The target is a nitroreductase.

Target sequence: MPLEGEYEPSPEKWVRDQVELYERTGGREGNTLPGRPEPVVVFTTRGAKSGKVRKNPLMRVEHDGVYAMVASQGGAPKHPTWYFNLKAHPDQVTVQDGDRVRDGVAREVEGAEYDQWWERAVAAYRDYADYQQKTDRKIPIVLVEPTS

Starting minibinder sequence: QYKLSAAERARSRREIRRLLRKLLRNPGNEEKVDEDVVSSFFQNIFWEDPGVTNEAALRRFLRRELGDLVNEGEIEFLVRLFNKFLEKVKRPI

The two are predicted to dock like this:
């Protein structure tokens, strides 16, 4: 389902600027974090209470057309706000990977499936292992399974 | 893999120089530097040269691309700001 509504940009300028550049160029620019070579993708979610549209660049963790959103927040003690957006509105998520934009449905993974996706996440971005060591919360993984 | 268009590169280079001048108005005073200017400066450098991932690479970029505009003391000031920026950009991921 297409996401409609008022867009609320990140309060952090560098995040806003990266999203704008990524979307305007179809991922040809702004497709990595500053200082890192690993690719990012842009997720769009629905604000859990506000209903506003939110956008987050996250590390690209993909397998067989399914994307993982890793709720690491750099090892911070709280889950990122987009995690709660997906819990409230799991059928309202879009991933842009380069020029390809797809709607999807979110589901959180646990158990053996979590372990498999965690390995994929760390392979894509090794710092995730360090982030898990910084926090007592188990870093959630939410899969986005494209519907279109 | 993708390359910036000529117009995009020209804008990026102009922005880098503009932001550099803002950063160097009070060299050595890290506390008075606008963090959004710091973020924009290094984000544009990284987009211009994705290989700028560490202090050594930054020093090479600064000397090569901006050598007429910075001295060695200013380079060391910028390196300190770079390290703060790299710490900052890890938080939302």
């Amino acid at each position: 389902m297409p996401l409609e509504g008022e867009y609320e940009p990140s309060p952090e300028k560098w995040v806003r600027d990266q999203v704008e550049l990524y979307e305007r160029t179809g991922g040809r620019e702004g497709n990595t974090l500053p200082g890192r070579p690993e690719p990012v993708v842009v997720f769009t979610t629905r604000g859990a209470k506000s209903g506003k549209v939110r956008k987050n660049p996250l590390m690209r963790v993909e397998h067989d057309g399914v994307y993982a959103m890793v709720a690491s927040q750099g090892g911070a003690p709280k889950h990122p706000t987009w995690y709660f957006n997906l819990k409230a509105h799991p059928d309202q998520v879009t991933v842009q990977d380069g020029d390809r934009v797809r709607d999807g449905v979110a589901r959180e993974v646990e158990g053996a499936e979590y372990d498999q996706w965690w390995e994929r996440a760390v392979a894509a971005y090794r710092d995730y292992a360090d982030y898990q060591q910084k926090t007592d919360r188990k870093i959630p993984i939410v899969l986005v399974e494209p519907t279109s | 893999q993708y390359k910036l268009s000529a117009a995009e590169r020209a804008r990026s280079r102009r922005e880098i120089r503009r932001l550099l001048r803002k950063l160097l108005r009070n060299p050595g005073n890290e506390e008075k530097v606008d963090e959004d200017v710091v973020s924009s400066f290094f984000q544009n450098i990284f987009w211009e040269d994705p290989g700028v991932t560490n202090e050594a690479a930054l020093r090479r970029f600064l000397r090569r691309e901006l050598g007429d505009l910075v001295n060695e003391g200013e380079i060391e000031f910028l390196v300190r700001l770079f390290n703060k920026f790299l710490e900052k950009v890890k938080r939302p991921i």

All structures and outcomes here are computed predictions, and none has been tested by experiment.

What does L86V do? It shortens a hydrophobic side chain in helix 4 of the starting binder, which has no reliable placement on the target and so no contacts to assign.

Result: The candidate ranks worse, and the starting sequence remains the working design. The placement is still uncertain, so contacts cannot explain the drop.

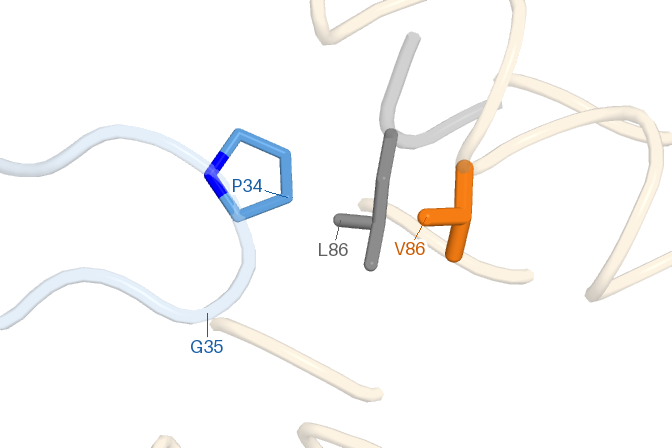
L86V near target P34 and G35, with the old side chain in gray, the new one in orange and target residues in blue. Here and below, any dashes link polar atoms that lie close in one sampled model; a bond that most other predictions lack is treated as absent in the text.

How does D36V fare, trading a negative charge in binder helix 2 for a small hydrophobic group?

Result: Predicted affinity is lower, and the change is dropped. Neither version docks reliably, which leaves the cause open.

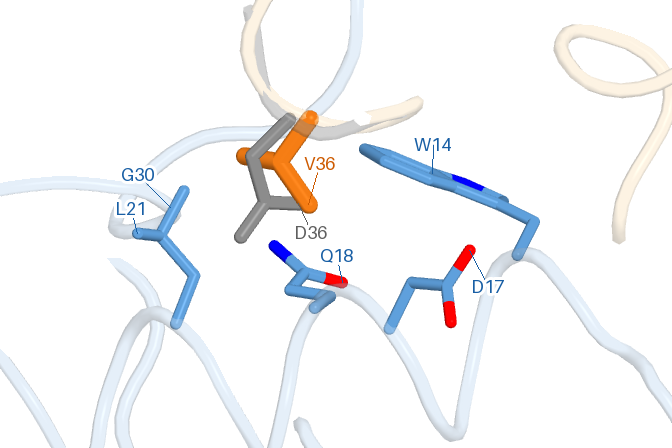
D36V with target W14, D17, Q18 and L21, the old binder laid onto the new pose.

What about Q43D+T53L, which puts an acid in binder helix 2 and a leucine in a loop?

Result: The calculation disfavors the pair. No dependable binding mode emerges, and the effects of the two changes cannot be separated.

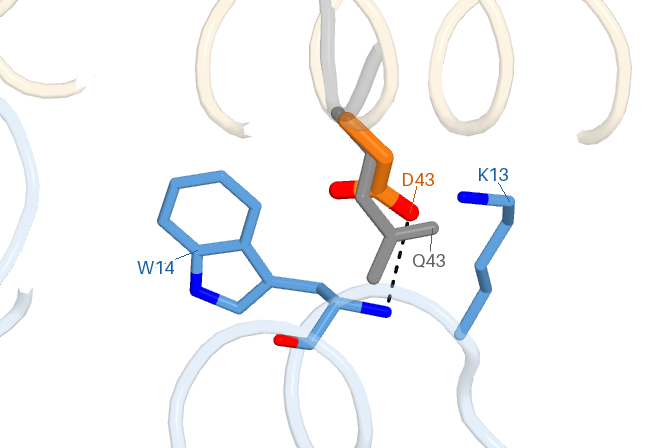
Q43D with target K13 and W14, the old binder laid onto the new pose.

What happens with R91P, which replaces a long, charged side chain in binder helix 4 with a rigid ring?

Result: The predicted effect is negative. Proline lacks the backbone NH used in helical hydrogen bonds and may disturb the helix, though there is no settled interface to judge from.

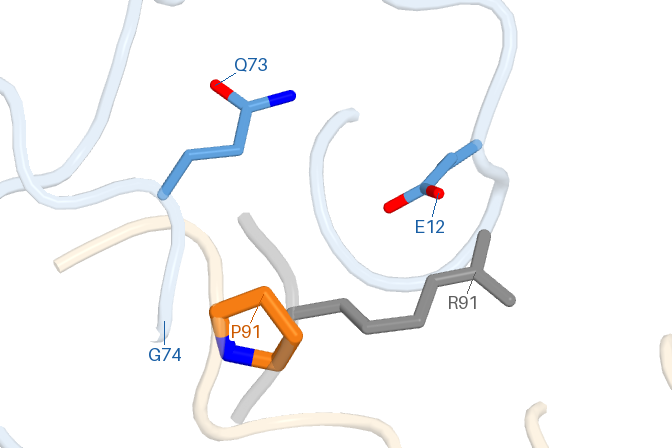
R91P near target E12, Q73 and G74.

How does the binder respond to V89D, a switch from hydrophobic to acidic in helix 4?

Result: It ranks worse than the working design. The position may prefer a nonpolar group, but the docking is too uncertain to show why.

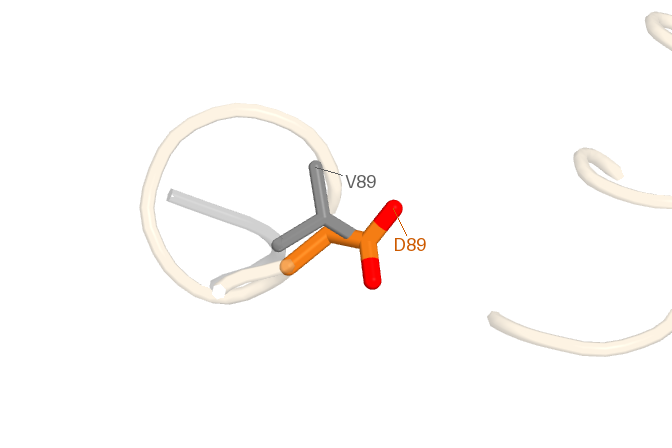
V89D, the old binder laid onto the new pose, with no target residue close enough to draw.

What comes of F46Y, which adds a hydroxyl to an aromatic ring in binder helix 2?

Result: The ranking is essentially unchanged, and F46 stays. The binder still lacks a well-defined position on the target.

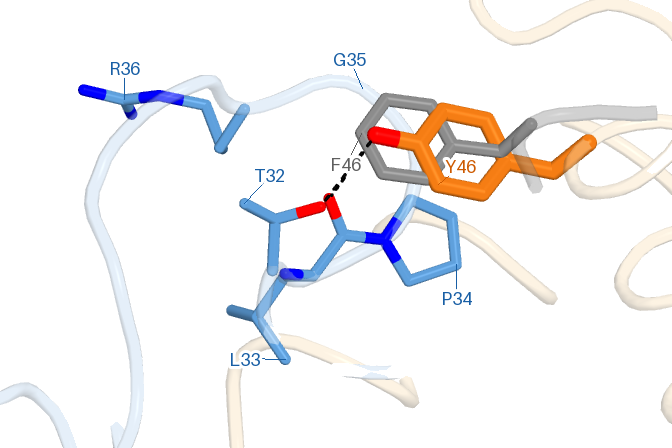
F46Y beside target T32, L33, P34, G35 and R36.

How does V89S+I93V compare, with a small polar residue in helix 4 and a shorter side chain at the binder's C terminus?

Result: Predicted affinity is lower. Both changes remove hydrophobic surface, but without trustworthy contacts or a separate test of each, neither can be blamed.

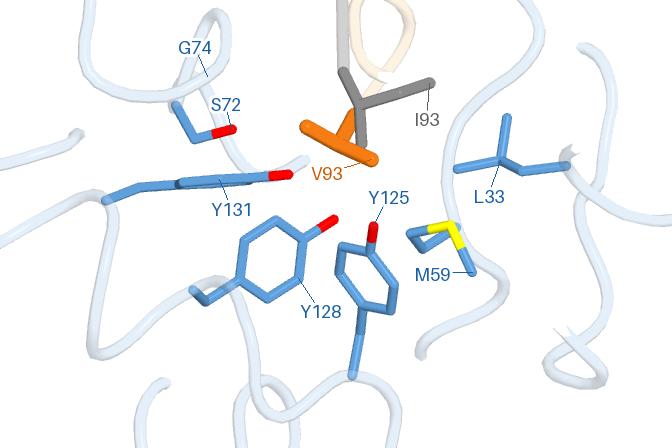
I93V among target L33, M59, Y125, Y128 and Y131.

And T53R+V89F, which adds a positive charge to a binder loop and a bulky ring to helix 4?

Result: This pair is disfavored by the calculation, and its uncertain placement offers no explanation. The working design is still the starting sequence.

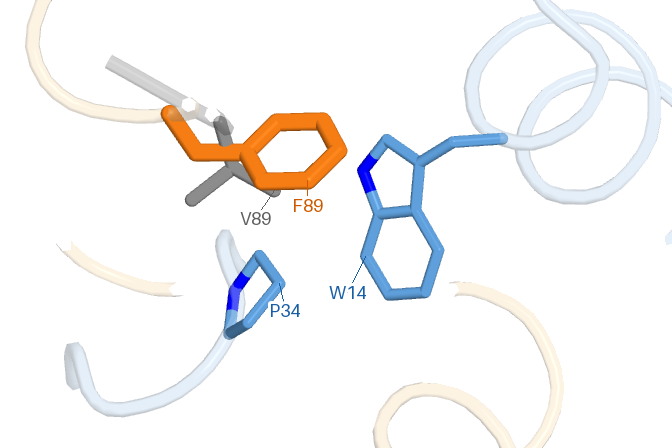
V89F near target W14 and P34.

What follows from E8K+F82Y, a charge reversal in binder helix 1 together with an added hydroxyl in helix 4?

Result: Predicted affinity is far higher, and the candidate becomes the working design. The binder now takes a well-defined position, with its K8 lying against target E29 and forming a salt bridge. Binder Y82 makes no consistent contact with the target. Turning a possible repulsion between two glutamates into an attraction is a plausible reason for the gain, but the changes came together, and Y82 could contribute indirectly.

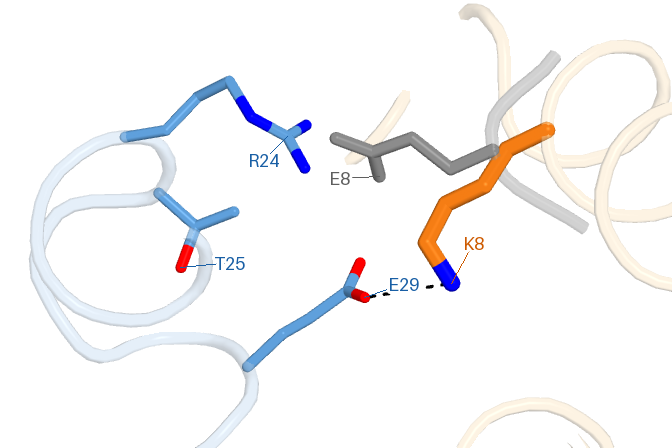
E8K with target R24, T25 and E29.

What does S12R do? Binder S12 lies one helical turn from K8 and has no lasting contact with the target.

Result: The candidate ranks far better, and R12 is carried forward. The arginine joins K8 in forming a salt bridge with target E29, and binder Y2 now rests against target R28. The long, positive side chain probably reaches a carboxylate that serine cannot, which may also steady the binder's N terminus along this target loop.

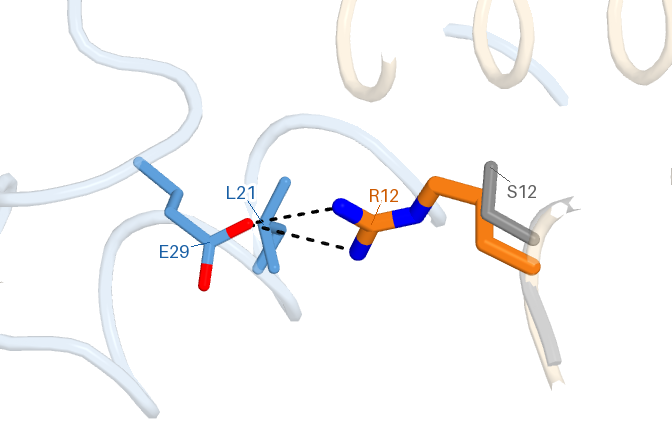
S12R with target L21 and E29.

How does R91K fare? In the working design, binder R91 in helix 4 forms a backbone-to-backbone hydrogen bond with target G74.

Result: Predicted affinity is about the same, so R91 is retained. Lysine makes the same hydrogen bond. The exchange is probably neutral because it preserves the charge and the bond does not involve the side chain.

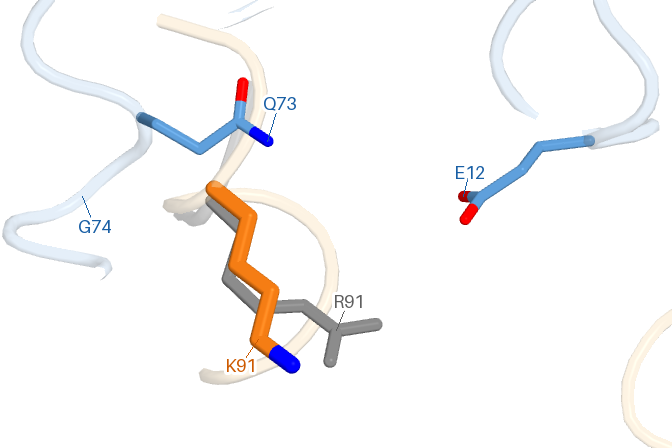
R91K near target E12, Q73 and G74.

What happens with D36R+K88I? Binder D36 in helix 2 sits against target K13, and binder K88 in helix 4 lies against target W14.

Result: The predicted effect is strongly negative, and the pair is discarded. The binder loses its defined placement altogether. Arginine may be repelled by target K13, while the shorter, branched isoleucine may not cover the tryptophan ring as lysine's flexible chain does. Either change, or both, could be responsible.

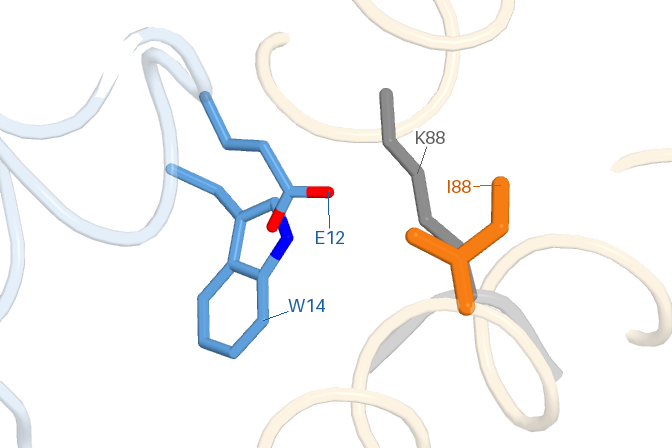
K88I with target E12 and W14.

What about P92H? Binder P92, at the end of helix 4, touches target W14.

Result: The calculation favors the change, and it enters the working design. H92 keeps the W14 contact, reaches target V15 and P57, and hydrogen-bonds to the backbone of P57. Nearby, binder F85 gains contact with target W14, binder V89 with target L33, and binder I93 with target Y128. Histidine offers both a flat ring and a hydrogen-bond donor, and removing proline may also let the end of the helix settle more closely on the target.

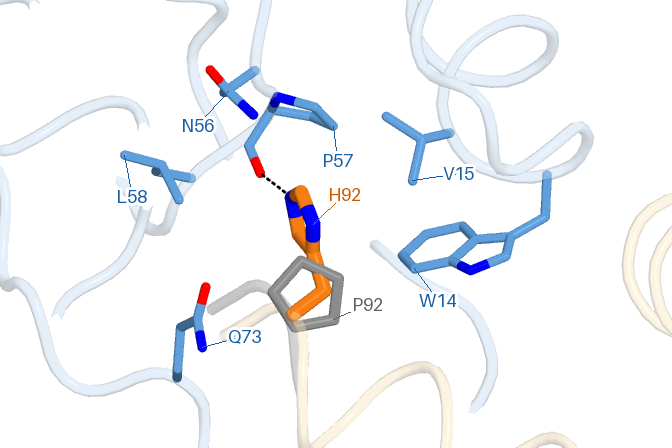
P92H with target W14, V15, N56, P57, L58 and Q73.

How does K88R+R91K compare, exchanging two basic residues in binder helix 4? K88 leans on target W14, while R91 now only grazes target Q73 and G74.

Result: The ranking hardly moves, and the working design stays as it is. R88 only brushes W14, and K91 remains at the fringe of Q73 and G74. Target P34 gains contact with binder L86 but loses it with V89, and binder I93 parts from target Y131. Both charges are preserved, and the shifts in packing seem to have little net effect.

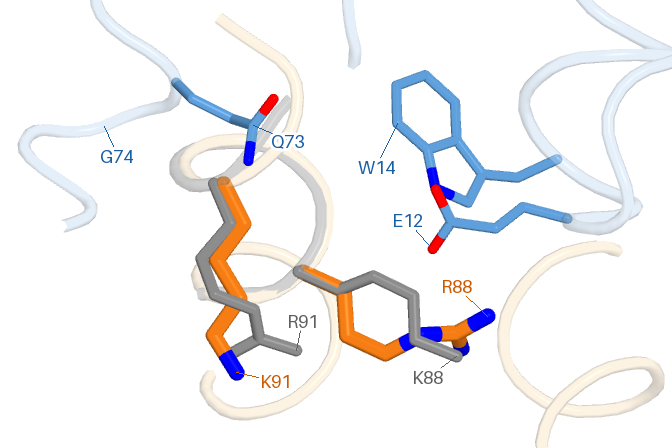
K88R+R91K with target E12, W14, Q73 and G74.

What comes of F46S+W47M, which replaces two aromatic residues in binder helix 2? F46 covers target loop residues T32, L33 and P34, and W47 rests on target helix residues D17, Q18 and L21.

Result: Predicted affinity is lower, so neither change is kept. Of those partners, S46 retains only P34 and M47 only L21. The salt bridge from binder K8 to target E29 also disappears, as does the contact of binder K88 with target W14. The smaller side chains probably loosen the fit beyond their own sites, though each one's share is unknown.

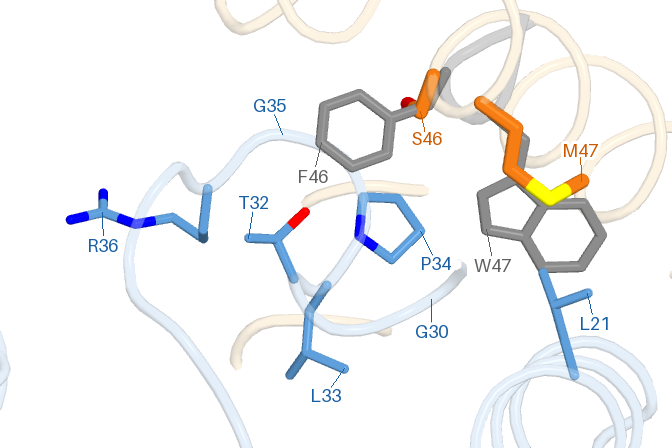
F46S+W47M with target L21, G30, T32, L33 and P34.

What does W47Y do, putting a smaller aromatic ring where the binder's tryptophan meets target D17, Q18 and L21?

Result: The candidate ranks worse, and W47 stays. Y47 touches target L21 and G30 but no longer D17 or Q18. Binder F46 picks up target G35, while binder Q43 loses its hydrogen bond to target Q18. Aromatic character alone seems insufficient: tryptophan's broad double ring probably spans this stretch of helix in a way that neither tyrosine nor methionine can.

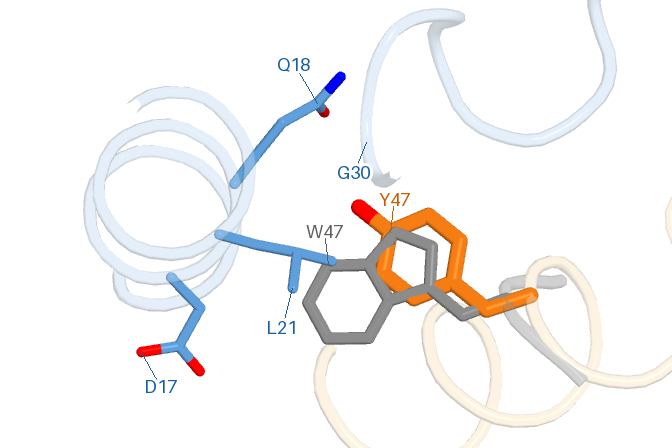
W47Y with target D17, Q18, L21 and G30.

Which design ranks best overall? It is the one carrying E8K+S12R+F82Y+P92H, which has a confidently modelled interface and far higher predicted affinity than the start.

Its sequence: QYKLSAAKRARRRREIRRLLRKLLRNPGNEEKVDEDVVSSFFQNIFWEDPGVTNEAALRRFLRRELGDLVNEGEIEFLVRLYNKFLEKVKRHI

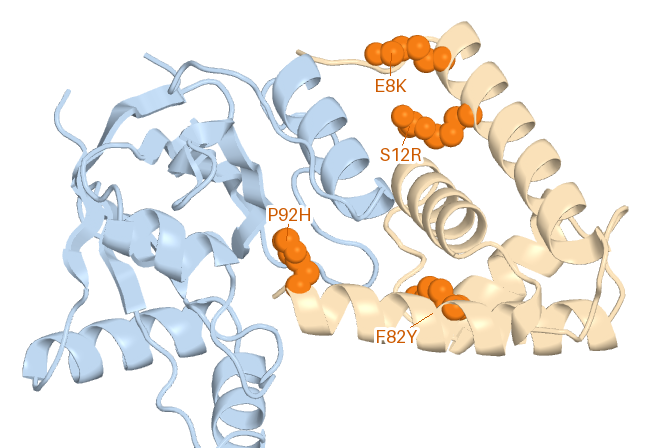
The whole final complex, with the target in pale blue, the binder in pale orange and the side chains changed by E8K+S12R+F82Y+P92H as orange spheres.

What does this target want from a binder? The predictions favor long, positive side chains at binder positions 8 and 12, both paired with target E29, while binder Y2 and L4 lie along the same target loop. In helix 2 they favor large rings: F46 over target T32, L33 and P34, and tryptophan at 47 across target D17, Q18 and L21. Binder Q43 adds hydrogen bonds to target Q18 and the backbone of W14, and the acidic binder D36 sits beside target K13.

Target W14 is a hub of the modelled interface, surrounded by binder S39, Q43, F85, K88, V89 and H92. Here the favored design supplies nonpolar packing at 85 and 89, a long flexible side chain at 88, and a histidine at 92 that hydrogen-bonds to the target backbone. The hydrophobic binder I93 nestles among target L33, M59, Y125, Y128 and Y131, while binder position 91 accepts either arginine or lysine.

The calculation disfavors proline at binder positions 91 and 92, a smaller side chain at 47, valine at 36 or 86, aspartate at 89, and especially D36R+K88I. The evidence against R91P, D36V, L86V and V89D comes from a binder with no settled placement, so it says less about the final interface.